Tuning a nanobody against a phage-related protein

The target is a phage-related protein from Pseudomonadota, or possibly one domain of it.

Target sequence: MKRIEFRGTALVDLRDFPQSIKRDAGFQLDKVQNGLPPDDFKPMKTIGAGVVELRVRDESGAFRVVYVAKFESAIYLLHCFQKKTPKGRQA

Starting nanobody, numbered sequentially along the chain: QVQLVESGGGMVQPGGSLRLSCAASGFTFSDYFMSWVRRAPGKGPEWVSTILLGGGVKSYAESVEGRFTISRDNAKNTLYLQMNSLKPEDTALYYCAKDGDGSGGEPFDYWGQGTQVTVSS

The two are predicted to dock like this:
Amino acid sequence: MKRIEFRGTALVDLRDFPQSIKRDAGFQLDKVQNGLPPDDFKPMKTIGAGVVELRVRDESGAFRVVYVAKFESAIYLLHCFQKKTPKGRQA
Amino acid sequence: QVQLVESGGGMVQPGGSLRLSCAASGFTFSDYFMSWVRRAPGKGPEWVSTILLGGGVKSYAESVEGRFTISRDNAKNTLYLQMNSLKPEDTALYYCAKDGDGSGGEPFDYWGQGTQVTVSS
């Protein structure tokens, strides 16, 4: 089980998410730390090898937690943000 | 109502150890990030450590990394802080803090009255 290290502003940004998002993201990060796959994610190969975008959403929006898990020493949590609202339909 | 009751503080010599506890009630403890925050004499609040829901994901202030260990027991609704290799600069009132609901600007929405830790030199 690898420890998770928060880099930059990642912890502060995660703690600023809505509570339901923090609860879901925290649950998924616990799974990842224990070697289990998260429920919803996207590999981000263009950013770097082993980079993964964990995906969480609720009624307030879609949120992303970006981490890298290729290193034996730790999982590095790099970035947390709310995804912008998708373009709406044109009338 | 949310209640957080800290305990385990006291006087200790430099290099000593203390274990703080925080009994939580009035909310679903296992759903929230929990933190320790301390306030030294004449200073503002200083974040010490945060632990996520399952207890395996943890982060520490640089000043305490390697000396302090945060943990939680979700079955007992209790947060812990094991403090080793204590230094005079660790002297502070230690607060258990519940993470806020994420509205920005207010990282913690509840904390207790704190427990005093005094490291005499």

Every structure and outcome here comes from computational prediction, not from measurement.

Step 1 changes the binder's leucine 52 to aspartate. Leu52, in the CDR2 loop, rests against target Phe6. Which way would binding move?

Result: Sharply downward, the prediction says. The variant cannot be placed reliably on the target. A charged carboxylate is probably a poor neighbour for an aromatic ring, which offers it little in exchange for lost water. The starting design remains the incumbent, the best so far.

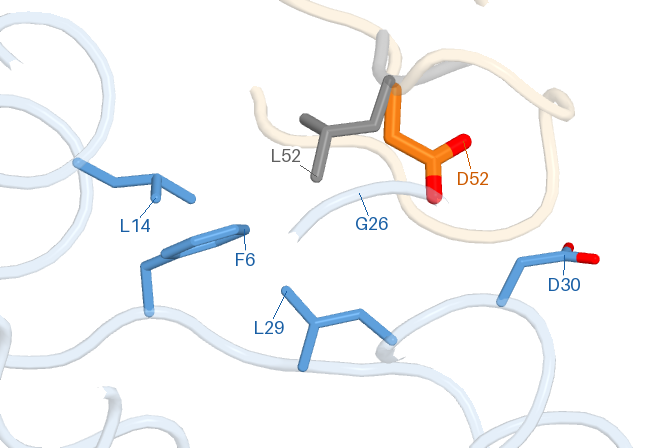
Leucine 52 to aspartate, overlaid on the earlier pose, with the old side chain gray, the new one orange and target residues, including Phe6 and Asp30, blue. In every panel, a dashed line is a polar contact in that particular model; the discussion ignores those that don't recur across predictions.

In step 2, CDR1's Ser35 only grazes target Arg15. Is serine 35 to tryptophan good or bad for binding?

Result: Bad, by prediction. No dependable binding geometry emerges, perhaps because the large indole ring lacks room beside Arg15.

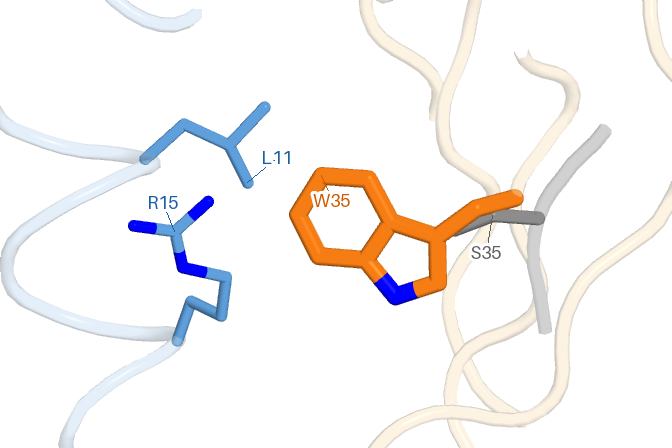
Serine 35 to tryptophan, with target Leu11 and Arg15.

Step 3 turns to CDR3, where Asp99 forms salt bridges with target Arg15 and Lys22. Would aspartate 99 to leucine hurt the binder's grip?

Result: Yes, it is predicted to hurt badly, and the complex becomes uncertain. Leucine cannot pair with either positive charge, which likely explains the loss.

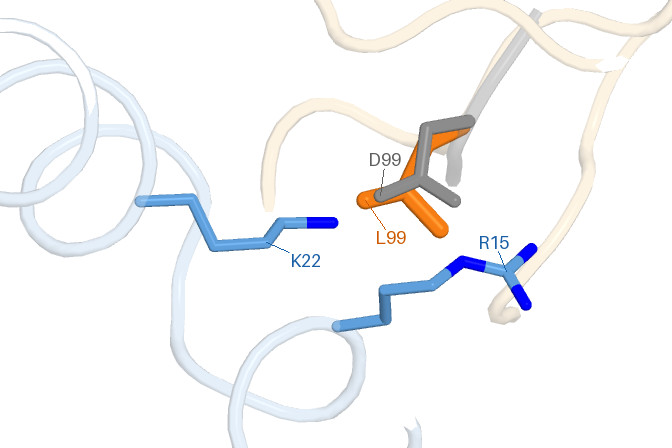
Aspartate 99 to leucine, overlaid on the earlier pose, with target Arg15 and Lys22.

Step 4 takes glycine 56 to arginine in CDR2, where the glycine's backbone hydrogen-bonds to target Gln33. Does this make a weaker binder?

Result: Yes, a far weaker one in the prediction, with no trustworthy placement. The loop may need glycine's flexibility, and arginine would also bring positive charge near target Lys2 and Arg3.

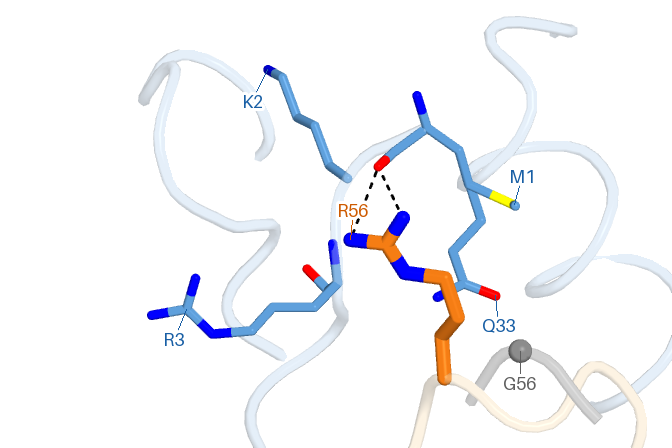
Glycine 56 to arginine, with target Lys2, Arg3 and Gln33.

In step 5, the backbone of CDR3's Gly100 hydrogen-bonds to target Lys22. If the incumbent changes glycine 100 to tryptophan, where does binding go?

Result: Steeply downward, as computed. The arrangement of the two proteins is left in doubt. Such bulk plausibly keeps the loop from lying close to the target.

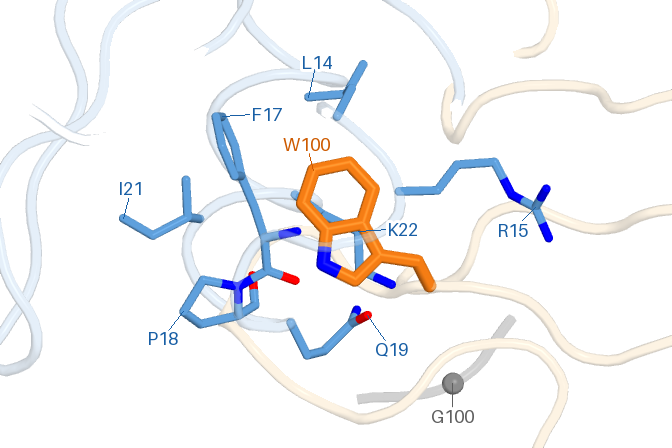
Glycine 100 to tryptophan, overlaid on the earlier pose, with target Arg15, Gln19 and Lys22.

Step 6 concerns CDR3's Asp101, which leans on target Gln19 and shares a backbone-to-backbone hydrogen bond with it. Is aspartate 101 to arginine good or bad?

Result: Very bad for predicted binding, and no convincing complex forms. The old hydrogen bond needs only main-chain atoms, so the trouble probably lies in what arginine adds: a long, positive side chain near target Arg15 and Lys22.

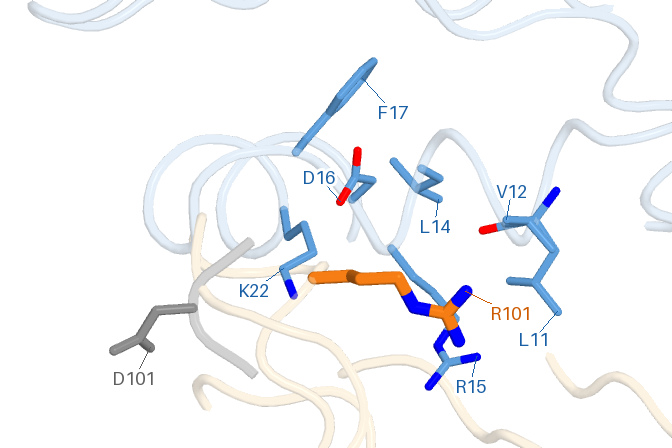
Aspartate 101 to arginine, overlaid on the earlier pose, with target Arg15, Asp16 and Lys22.

Step 7 changes serine 59 to tyrosine in CDR2, where the serine sits against target Phe6. Would that hurt how the binder sticks?

Result: Yes, a large loss is predicted, and the binder's position becomes unclear. Aromatic rings often pack well together, but this spot may only have space for something small.

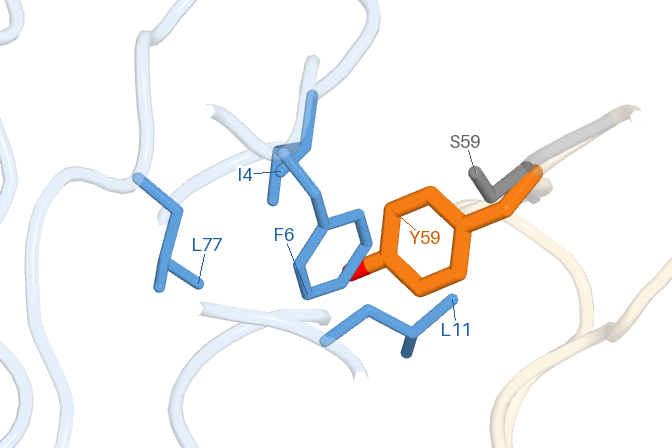
Serine 59 to tyrosine, overlaid on the earlier pose, with target Ile4, Phe6 and Leu11.

In step 8, CDR1's Tyr32 lies against target Gln19. Does tyrosine 32 to serine weaken the binder?

Result: Yes, it is expected to be much weaker. There is no reliable complex to inspect, but serine is presumably too short to replace the broad surface that the ring offers Gln19.

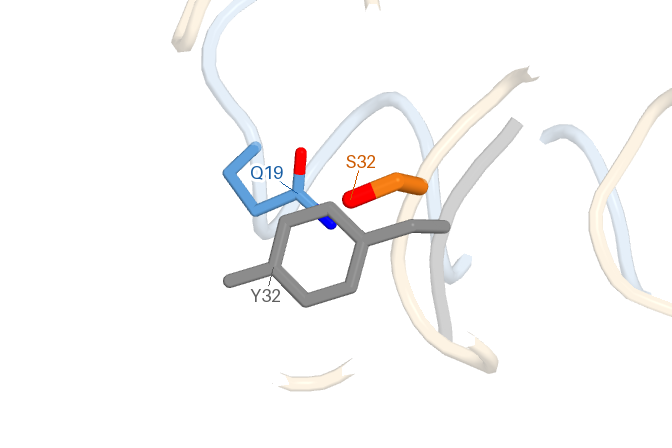
Tyrosine 32 to serine, with target Gln19.

Step 9 takes phenylalanine 108 to tyrosine in CDR3, where the phenylalanine presses against target Arg15. In which direction would binding move?

Result: Upward, according to the prediction. Tyr108 hydrogen-bonds to Arg15, while the binder's Asp101 stops packing against target Gln19. The gain plausibly comes from keeping the ring while adding a hydroxyl that suits arginine's polar tip. This variant becomes the incumbent.

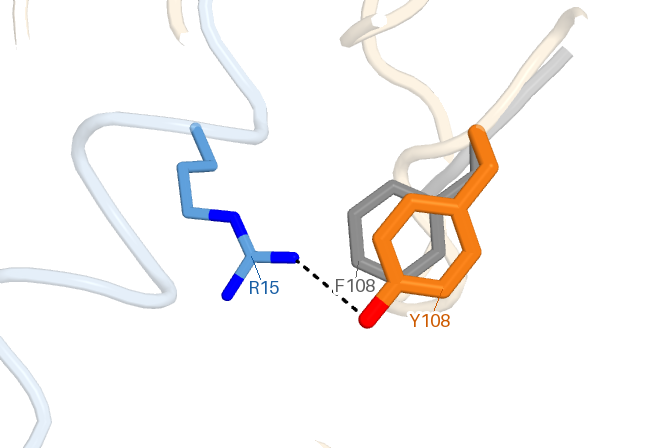
Phenylalanine 108 to tyrosine, with target Arg15.

In step 10, CDR3's Ser103 makes only glancing contact with target Asp16. Is serine 103 to glycine good or bad for binding?

Result: Good, as modelled. Gly103 forms a backbone-to-backbone hydrogen bond with Asp16. Glycine can adopt angles that other residues resist, which may let the loop turn toward its partner. The substitution joins Tyr108 in the incumbent.

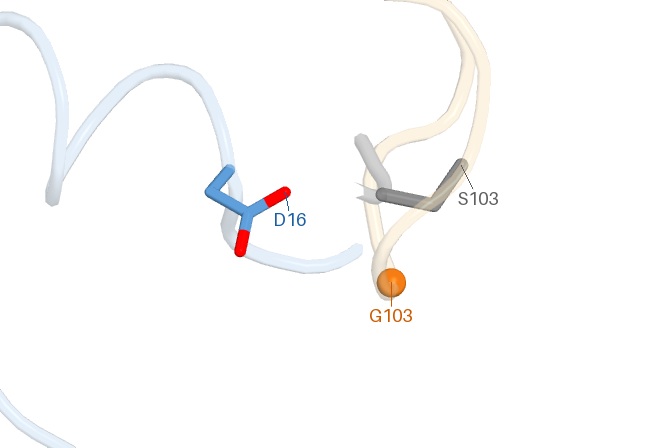
Serine 103 to glycine, with target Asp16.

Step 11 looks at CDR2's Gly54, which just brushes target Asp30. Would glycine 54 to alanine hurt the binder's hold?

Result: No, it is predicted to have no real effect. Ala54 settles against Asp30, but a methyl group probably gains little beside a charged residue. The incumbent keeps glycine.

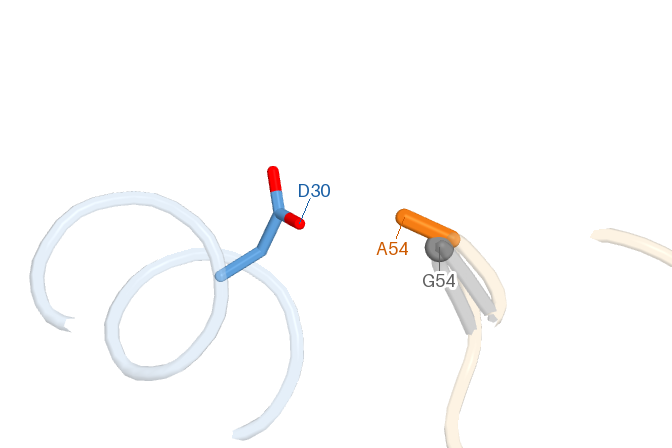
Glycine 54 to alanine, with target Asp30.

In step 12, CDR1's Asp31 hydrogen-bonds through its backbone to target Gln19 and rests on target Arg23. Does aspartate 31 to glutamate make a weaker binder?

Result: No, computed binding is about the same. Glu31 keeps both contacts and the negative charge, so the extra length seems to matter little. Asp31 stays.

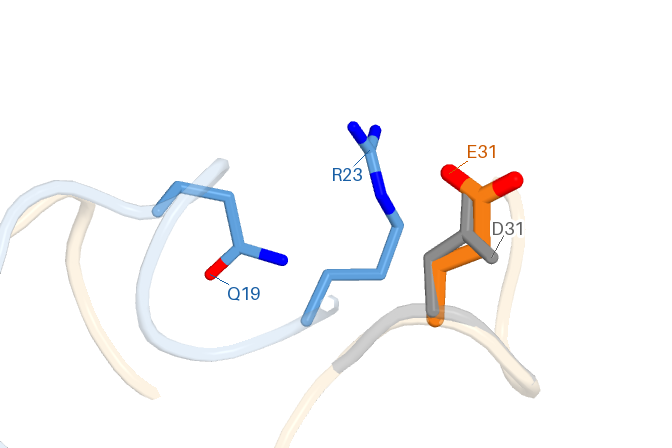
Aspartate 31 to glutamate, with target Gln19 and Arg23.

Step 13 concerns CDR3's Gly102, which skims target Arg15, Asp16, Phe17 and Lys22. If the incumbent changes glycine 102 to tryptophan, which way does binding go?

Result: Far downward, in the prediction, with no credible docking. Those light contacts may mark a narrow space that cannot take a large ring.

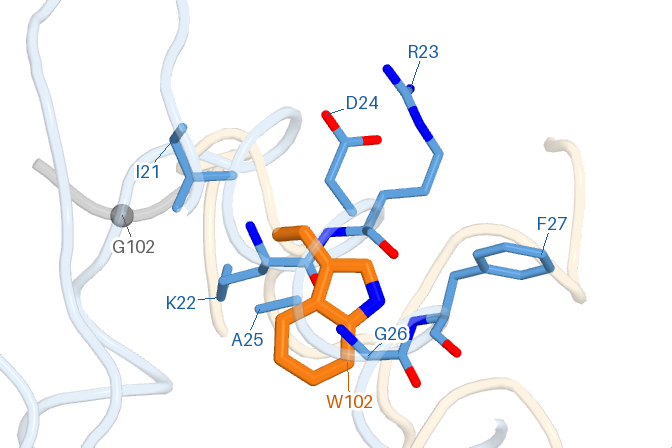
Glycine 102 to tryptophan, overlaid on the earlier pose, with target residues Ile21 through Phe27.

In step 14, CDR2's Leu53 lies against Arg23 and Gly26 on a target helix. Is leucine 53 to asparagine good or bad for binding?

Result: Good, with a large predicted gain. Asn53 hydrogen-bonds to the backbone of Arg23 and nestles against target Gly26 and Phe27, while the binder's Leu52 loses its packing with target Phe6. Having no side chain, Gly26 likely leaves the helix backbone accessible to an amide, which can bond where leucine cannot. Asn53 is carried forward with Gly103 and Tyr108.

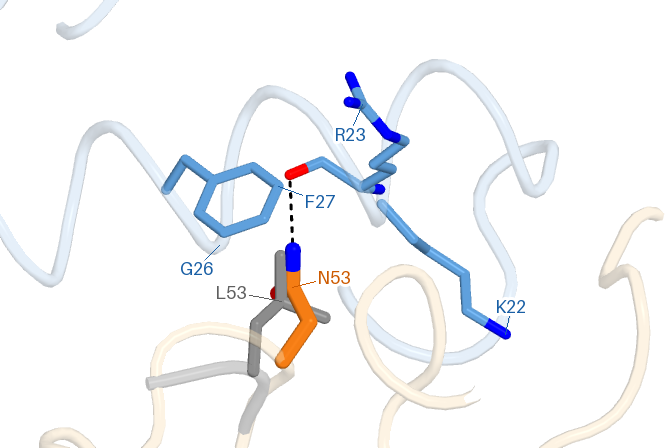
Leucine 53 to asparagine, with target Arg23, Gly26 and Phe27.

Step 15 changes that same asparagine 53 to proline, replacing the residue that bonds to target Arg23 and touches Gly26 and Phe27. Would this hurt binding?

Result: Yes, it is predicted to hurt greatly. Pro53 touches all three residues, but the hydrogen bond is gone. Elsewhere, binder Leu52 gains packing with target Phe6 and Gly26, and target Arg15 trades a hydrogen bond with the backbone of binder Pro107 for one with Tyr108. Both leucine and proline fare far worse than asparagine, suggesting that its hydrogen bond matters more than packing alone, though proline may also strain the loop. Asn53 stays.

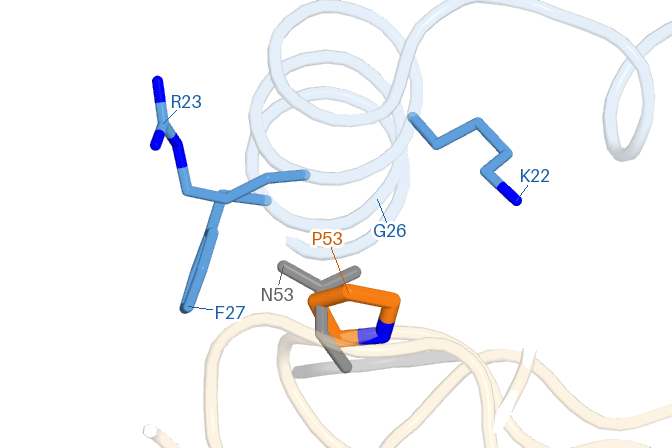
Asparagine 53 to proline, with target Arg23, Gly26 and Phe27.

In step 16, the backbone of CDR3's Gly104 hydrogen-bonds to target Asp16. Does glycine 104 to serine weaken the binder?

Result: No, predicted binding is essentially unchanged. Ser104 hardly reaches Asp16, and binder Pro107 loses its bond to target Arg15, but the backbones of binder Gly102 and Gly103 gain hydrogen bonds to target Phe17 and Asp16, respectively. Binder Asp101 now bonds to the backbone of target Gln19 through its side chain instead of its main chain. The gains and losses appear to cancel, and the incumbent keeps Gly104.

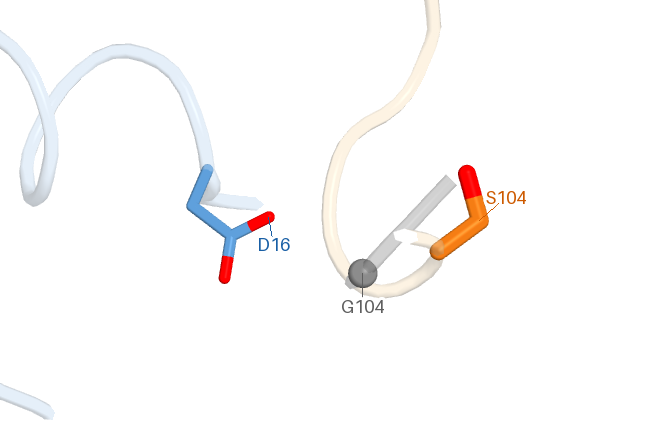
Glycine 104 to serine, with target Asp16.

Step 17 takes aspartate 101 to isoleucine in CDR3, where the incumbent has a backbone-to-backbone hydrogen bond with target Gln19. Where would binding move?

Result: Probably nowhere, as the prediction stays flat. Ile101 makes the same bond. The negative charge therefore looks dispensable, and arginine's earlier loss more likely reflects its own charge or length, although it was tried in the starting design. Asp101 stays.

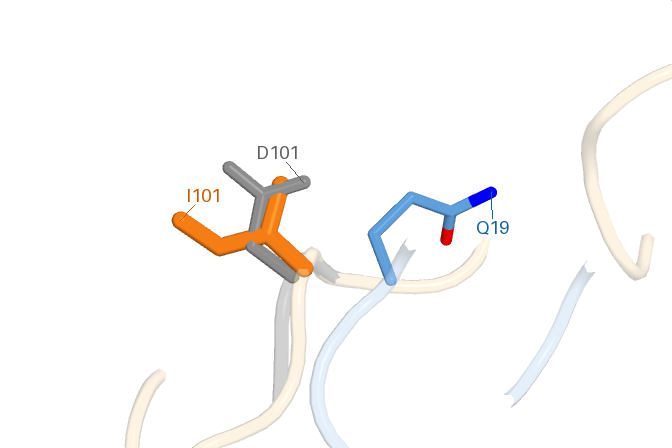
Aspartate 101 to isoleucine, with target Gln19.

The best design overall combines leucine 53 to asparagine, serine 103 to glycine and phenylalanine 108 to tyrosine. It is predicted to bind far better than the start, and its interface is modelled with confidence.

Final sequence: QVQLVESGGGMVQPGGSLRLSCAASGFTFSDYFMSWVRRAPGKGPEWVSTILNGGGVKSYAESVEGRFTISRDNAKNTLYLQMNSLKPEDTALYYCAKDGDGGGGEPYDYWGQGTQVTVSS

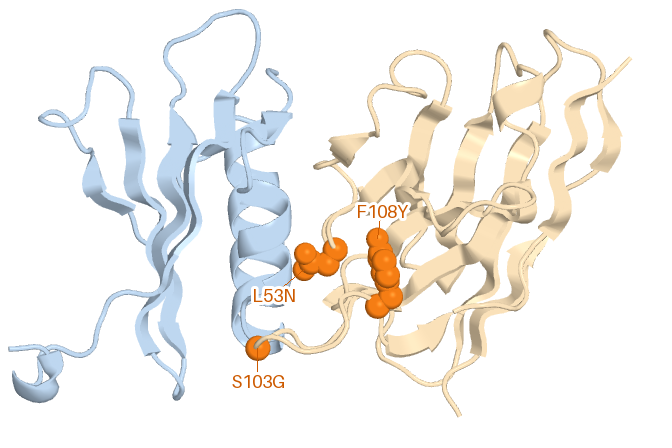
The whole final complex, with the target pale blue, the binder pale orange and the side chains that differ from the start as orange spheres.

The predictions favor a binder that meets this target's positive charges and accessible backbone. Binder Asp99 pairs with target Arg15 and Lys22 and is best kept acidic, while either acid serves at position 31 beside target Arg23. Position 53 prefers asparagine, which can bond to the target helix. Position 108 prefers tyrosine, although in the final model it packs against Arg15 without the hydrogen bond, so the reason is less certain.

Around these, the favored binder keeps an aromatic ring at 32 against target Gln19, leucine at 52 and a small residue at 59 beside target Phe6. Binder Phe33, Trp47 and Val57 cover nonpolar target residues including Leu14, Leu11 and Ile4, and binder Glu65 pairs with target Arg3, but no step tests those positions.

Glycine is favored at binder positions 56, 100, 102 and 103, where the loops appear to run close to the target, while 54, 101 and 104 each tolerate some change. The predictions argue against bulky rings at 35, 59, 100 and 102, arginine at 56 or 101, aspartate at 52 and proline at 53.